The starting design is a 71-residue minibinder that lays two helices against the ribonuclease P protein component of Gammaproteobacteria.

Target sequence: MTVISMPSRSDFDAVFDKPDAKSGTRDFLVLAKLTSEISCHRIGFVTPRKKIRRAVDRNRFRRVVREFIRSQYVAPDSDIVVIARKLPDGLRSRHFKDELNQVFTKLTKQLSAINAE

Starting design: SEERDQVKILADAFDERLRELRRELRRAGKLTPAAFRREARKIFRSYFRAMQSIGGEGIELAREFARNFLQ

The two are predicted to dock like this:
């Protein structure tokens, strides 16, 4: 599956303005907006420095989630924004992977319902 | 509640976005109080809509956030 980074800040802001789907936990939130003209997923991250102070931790969070999306996520092409509140304990743990599965399964259901018309 | 926590997630994201905006305007030599407020209000509208979409127990916190930003 082809996944790229969102190219501009205005693309981020557009997802916040009118998300087609949302799902999350107490620790992170995912918003998505269907794209009709782009045949890939685009990913943006918000990892606030106030909450995740070390750059290495912000980079690790982004890398883990991007790899999950690339390898496990099956949904209509969309712009996806992942917003962290704090660094999850055990980013490679089964618990975090299960959370990602639950969150993205709910997201996929919402997107698929809209896309099916 | 989870809904309140998700509104807080969005509030923190908005604060981070505003810090980015300030840096961008400063680098461009366009940082003034008026320019910052104008651009910040545009960004606020989008983030507030996302907060409203959370719904439930998050609604009052979203409204409190809006009151604080607009004062």
């Amino acid at each position: 599956m082809t996944v790229i980074s969102m190219p501009s800040r205005s693309d981020f802001d557009a997802v916040f303005d009118k998300p087609d789907a949302k799902s999350g936990t107490r620790d992170f939130l995912v918003l998505a907006k269907l794209t009709s003209e782009i045949s890939c997923h685009r990913i943006g991250f918000v990892t606030p420095r106030k909450k995740i102070r070390r750059a290495v931790d912000r980079n690790r969070f982004r890398r883990v989630v991007r790899e999950f999306i690339r390898s496990q996520y099956v949904a209509p092409d969309s712009d996806i924004v992942v917003i962290a509140r704090k660094l999850p304990d055990g980013l490679r743990s089964r618990h975090f992977k299960d959370e990602l599965n639950q969150v993205f399964t709910k997201l996929t259901k919402q997107l698929s319902a809209i896309n099916a018309e | 509640s989870e809904e309140r926590d998700q509104v807080k997630i969005l509030a923190d994201a908005f604060d981070e976005r505003l810090r980015e905006l300030r840096r961008e305007l400063r680098r461009a030599g366009k940082l003034t109080p008026a320019a910052f407020r104008r651009e910040a209000r545009k960004i606020f509208r989008s983030y507030f809509r996302a907060m409203q979409s959370i719904g439930g127990e998050g609604i009052e916190l979203a409204r409190e956030f809006a009151r604080n930003f607009l004062q």

Helix 1 supplies most of the interface, crossing the target's strand residues F28, L29 and I83 and reaching loops rich in arginine and lysine. Helix 2 rests mainly on the target helix bearing F16 and D17. All structures and outcomes described here are computational predictions, assessed at the interface rather than measured.

## Mutant Q6H

Histidine replaces the binder's Q6, which lies on helix 1 against target L29. Predicted affinity increases greatly, and this mutant becomes the running best. H6 keeps the contact with L29, adds target G24 and hydrogen bonds to the backbone of target T25. A compact ring that both packs and bonds probably outweighs the contact lost between binder I54 and target L29.

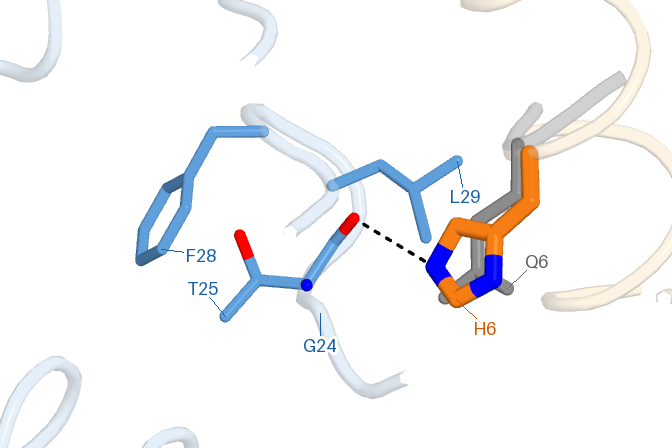
Q6H, with the old side chain gray, the new one orange, and target G24, T25, F28 and L29 blue. In every panel, a dashed line is a polar contact in that particular model; the text counts only contacts that most of the models share.

## Mutant I9V

The binder's I9 nestles among target F28, L29, I83 and R85. Shortening it to valine is predicted to impair binding, so isoleucine stays. Valine reaches only I83 and R85, suggesting that it is too small to cover this largely nonpolar patch.

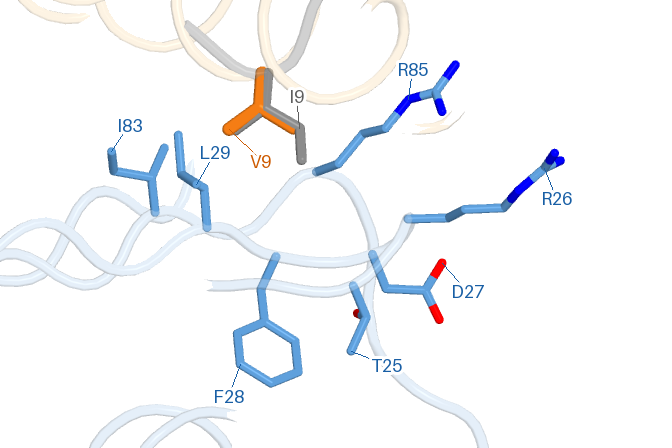
I9V among target F28, L29, I83 and R85.

## Mutant K8R

Arginine replaces K8, a helix 1 residue close to the like charge of target R85. The mutant ranks about the same and is set aside. Arginine now touches R85, but any repulsion presumably remains.

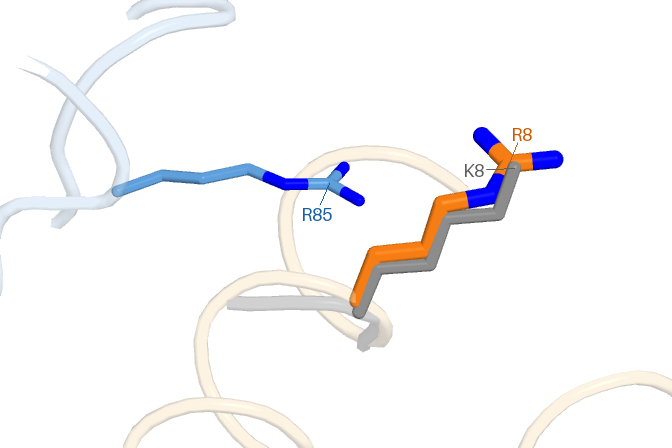
K8R beside target R85.

## Mutant E2A

The binder's E2, which only grazes target G24 in the running best, becomes alanine. Predicted affinity hardly moves, and the replacement is not kept. Alanine makes no steady contact, so the glutamate seems to contribute little.

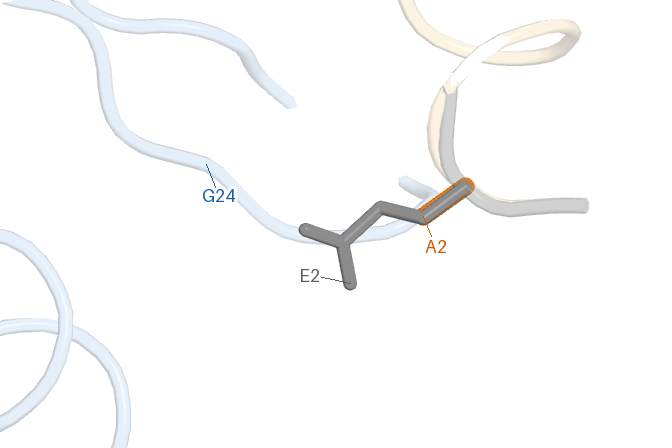
E2A near target G24.

## Mutant Y47F

On helix 2, Y47 rests against target F16, and phenylalanine removes its hydroxyl. The ranking is essentially unchanged, and tyrosine stays. The ring still meets F16, while binder E16 gains a contact with target V46. The hydroxyl appears dispensable.

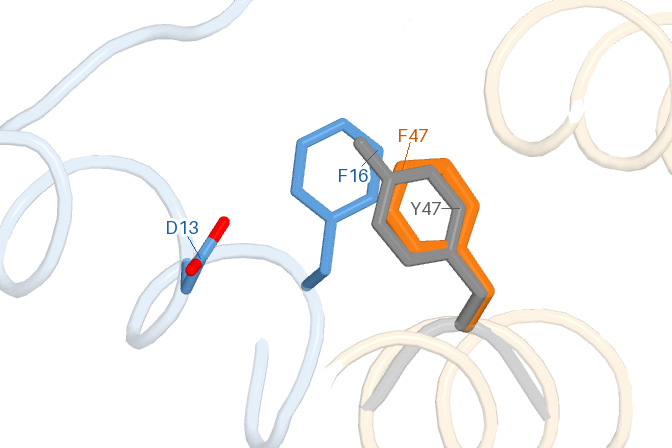
Y47F with target D13 and F16.

## Mutant K8G

Glycine removes the binder's K8 side chain from the vicinity of target R85. This mutant is predicted to bind about as well and is not retained. R85 now forms a hydrogen bond with the glycine backbone and a salt bridge with binder D12. Glycine's poor fit to a helix may offset these gains.

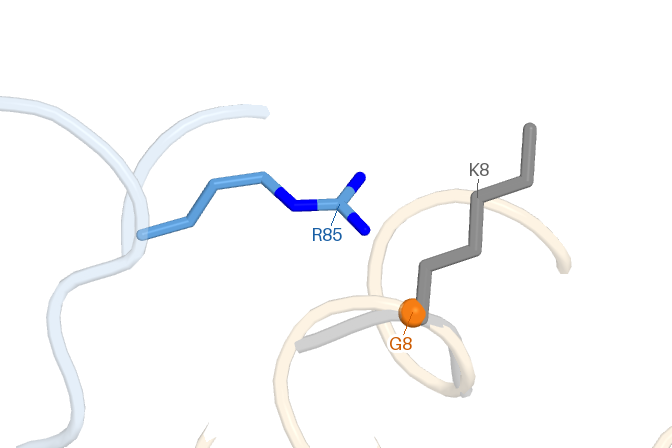
K8G beside target R85.

## Mutant I43Y

Tyrosine replaces I43, a helix 2 residue that just brushes target D13. The mutant ranks about level with the running best, which stands. The ring lies against D13, but binder R17 loses its salt bridge to that aspartate, so one interaction may simply be traded for another.

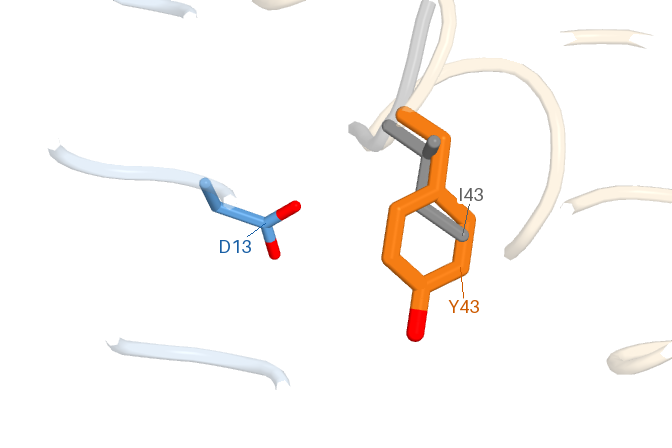
I43Y next to target D13.

## Mutant E16R

The binder's E16 leans on target P48 from helix 1, and arginine reverses its charge. The mutant ranks far worse and is discarded. Its placement on the target is too uncertain for contacts to be read. A plausible cause is repulsion from the neighboring target residues R49, K50 and K51.

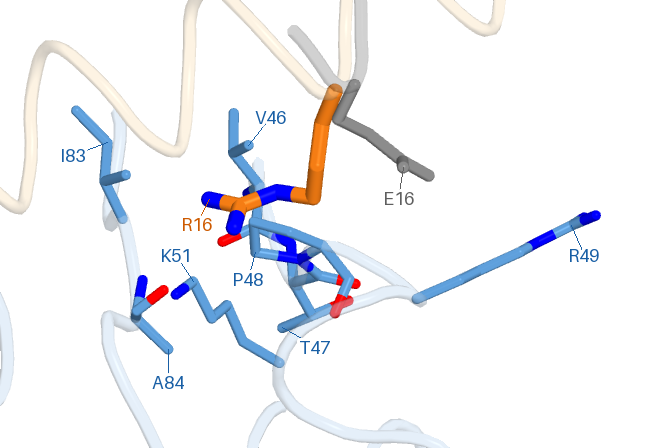
E16R laid onto the earlier design's pose, near target V46, P48, R49 and K51.

## Mutant D12W

Tryptophan replaces D12, which forms a salt bridge from helix 1 to target K51. The replacement is predicted to destabilize the complex severely and is dropped. The indole touches target K51 and R85, but the salt bridge is gone. Bulk is apparently a poor substitute for negative charge between these basic residues.

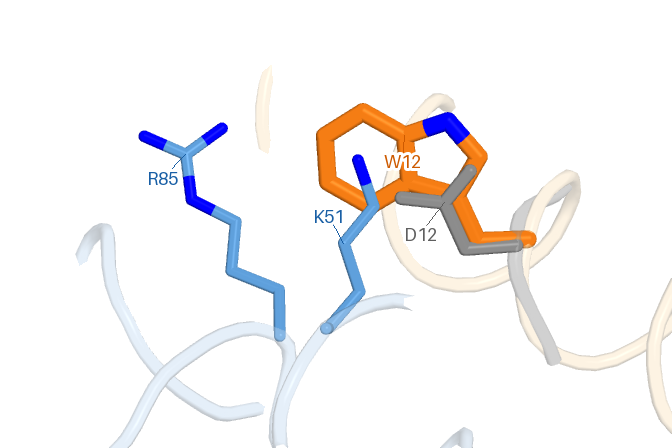
D12W with target K51 and R85.

## Mutant H6F

The binder's H6, which contacts target G24 and L29 and bonds to the T25 backbone, becomes phenylalanine. Predicted affinity decreases sharply, so histidine remains. No reliable arrangement of the complex emerges. Phenylalanine's side chain cannot make the hydrogen bond, which suggests that an aromatic ring alone is insufficient here.

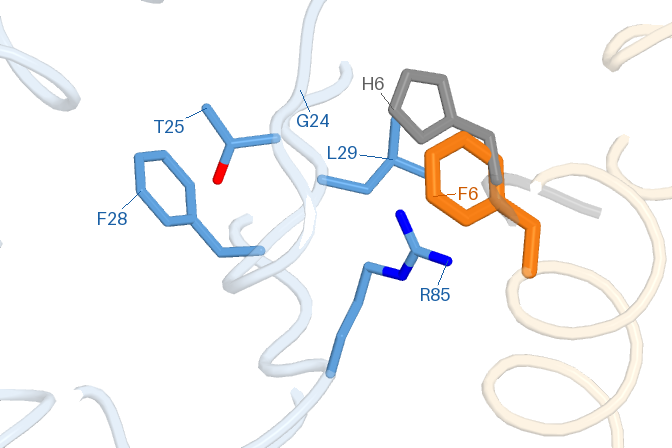
H6F near target G24, T25 and L29.

## Mutant D5E

On helix 1, D5 touches target R26 and pairs with target R85. Lengthening it to glutamate leaves predicted binding much the same, and aspartate is retained. E5 forms salt bridges with both arginines, and binder R19 meets target K50. The cost of ordering a more flexible side chain may cancel the extra bridge.

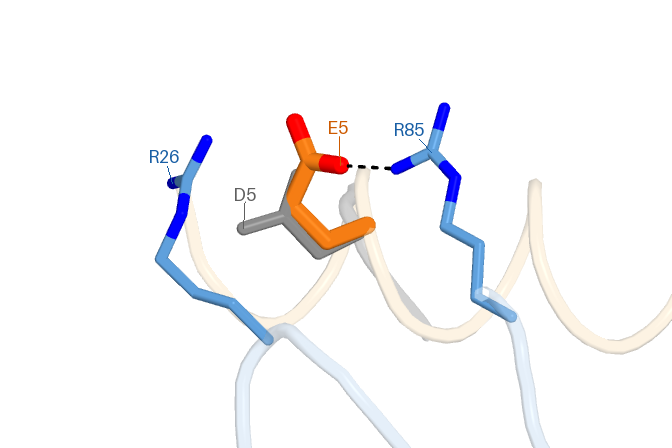
D5E with target R26 and R85.

## Mutant E2L

Leucine replaces the binder's E2, which makes only glancing contact with target G24. The mutant is predicted to bind better and becomes the running best, carrying Q6H with it. L2 settles against target T25 and R26, and binder I54 regains target L29. Since alanine makes no difference here, the benefit probably comes from added nonpolar packing more than from removing the charge.

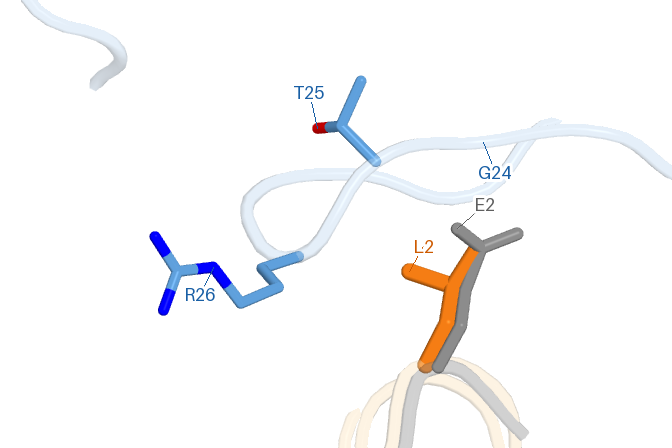
E2L beside target G24, T25 and R26.

## Mutant I9H

Histidine takes the place of binder I9 amid target F28, L29, I83 and R85. The mutant ranks worse and is not kept. H9 holds those contacts, adds target D27 and bonds to the backbone of target T25 and R26. Elsewhere, binder D12 pairs with target R85 and binder I54 loses L29. The richer contacts do not explain the decline, though burying a polar ring in a nonpolar patch may be costly.

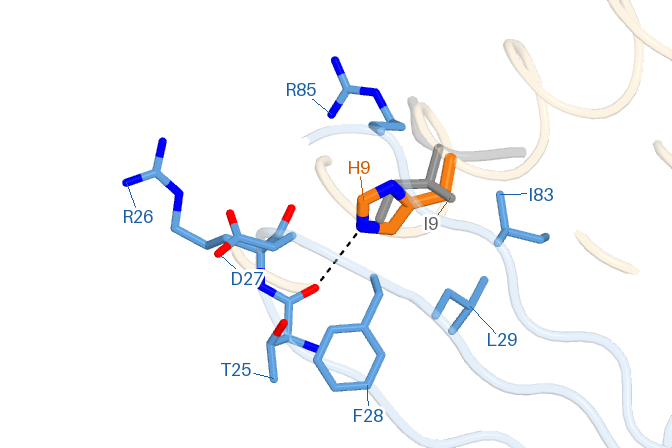
I9H among target T25, R26, F28, L29, I83 and R85.

## Mutant S53T

Threonine replaces S53 of helix 2, which has a backbone hydrogen bond with target K22. Predicted affinity is similar, and serine stays. T53 presses against target P19 and K22 without that bond, probably an even exchange.

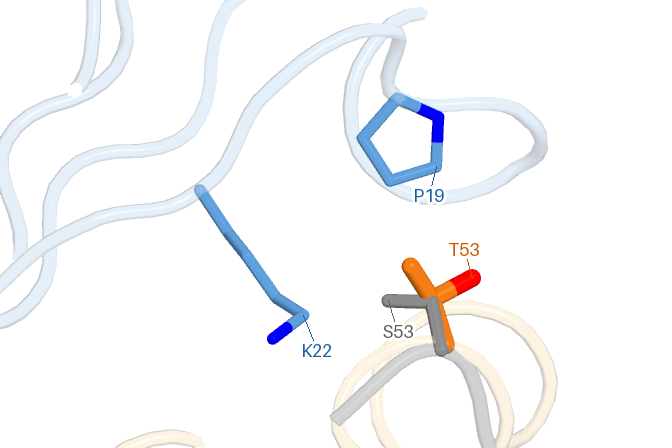
S53T with target P19 and K22.

## Mutant I9M

The binder's I9, in contact with target F28, L29, I83 and R85, becomes methionine. The ranking barely shifts, leaving the running best in place. M9 gives up I83 and reaches target R26 and D27, while binder D12 loses its packing against target K51. Together with valine and histidine, this points to a need for both sufficient size and nonpolar character.

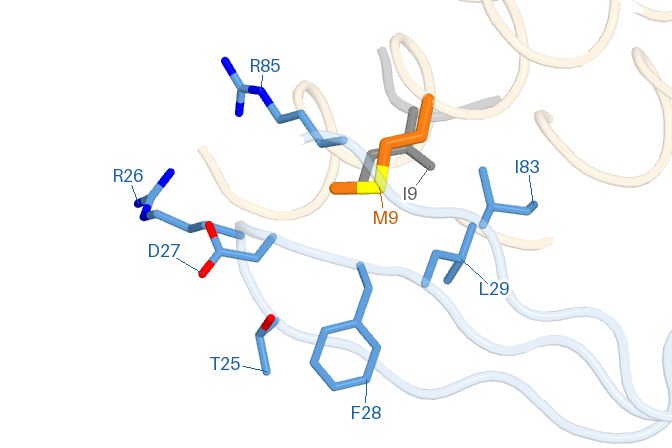
I9M among target R26, D27, F28, L29, I83 and R85.

## Mutant E16Q

In the running best, binder E16 touches target P48 and forms a salt bridge with target R49. Replacing it with glutamine has little effect on predicted binding and is not carried forward. Q16 keeps P48 but loses the bridge. Given the arginine mutant, avoiding a long, positive side chain seems to matter more than having a negative one.

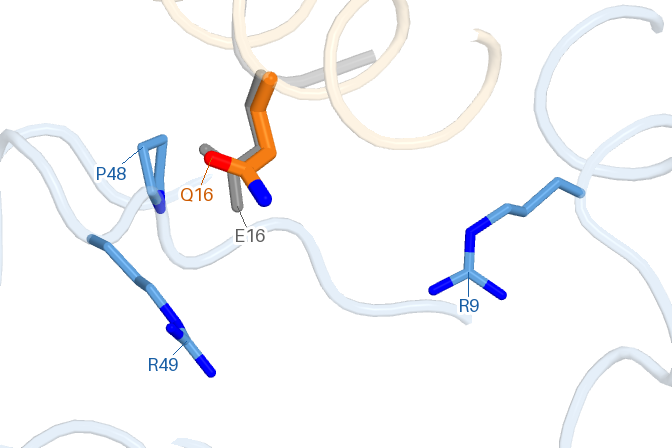
E16Q near target R9, P48 and R49.

## Mutant A13M

Methionine replaces A13, a helix 1 residue lightly touching target V46 and I83. The replacement is predicted to impair binding greatly, and alanine stays. M13 contacts target F16, V46 and I83, but binder E16 comes away from target P48. The larger side chain may wedge the helix out of its close fit.

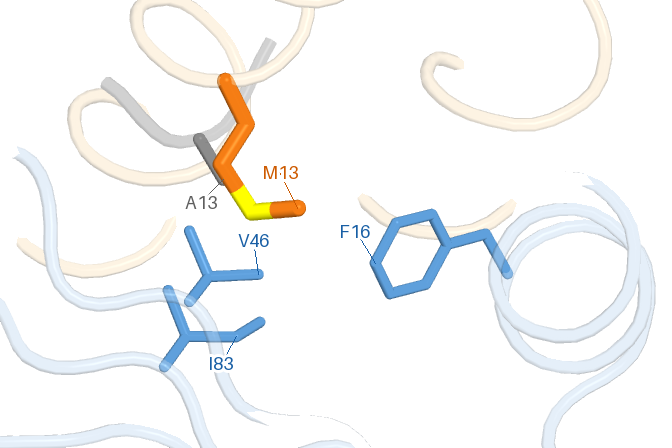
A13M with target F16, V46 and I83.

## The final design

The best design overall carries Q6H and E2L. It ranks far better than the starting design, and its interface is predicted with confidence.

Final sequence: SLERDHVKILADAFDERLRELRRELRRAGKLTPAAFRREARKIFRSYFRAMQSIGGEGIELAREFARNFLQ

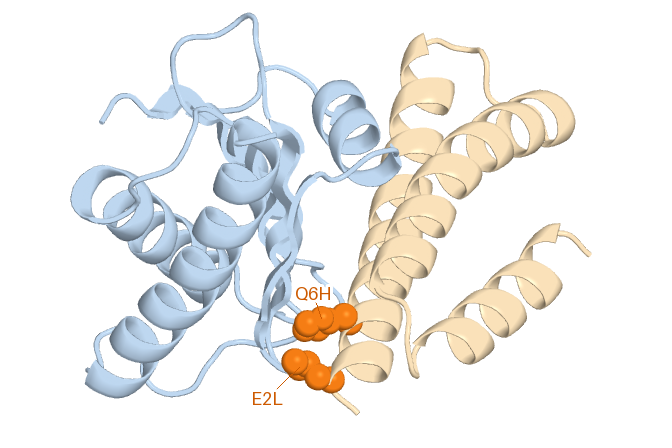
The whole final complex, with the target pale blue, the binder pale orange and the side chains from E2L and Q6H as orange spheres.

## What this target wants

The predictions favor a binder whose first helix covers the target from G24 to L29. That means a sizable nonpolar residue such as leucine at binder position 2, a histidine that can bond to the target backbone at 6, and isoleucine or methionine at 9. Further along, they favor aspartate at 12 facing target K51, a small residue at 13, and glutamate or glutamine at 16. Either acid serves at 5, while positions 8, 43, 47 and 53 tolerate the replacements tried.

They disfavor phenylalanine at 6, a shorter or polar side chain at 9, a bulky neutral one at 12, added bulk at 13 and arginine at 16. Extra contacts alone do not ensure better predicted binding, and appear to help only when the side chain's size and polarity suit the site.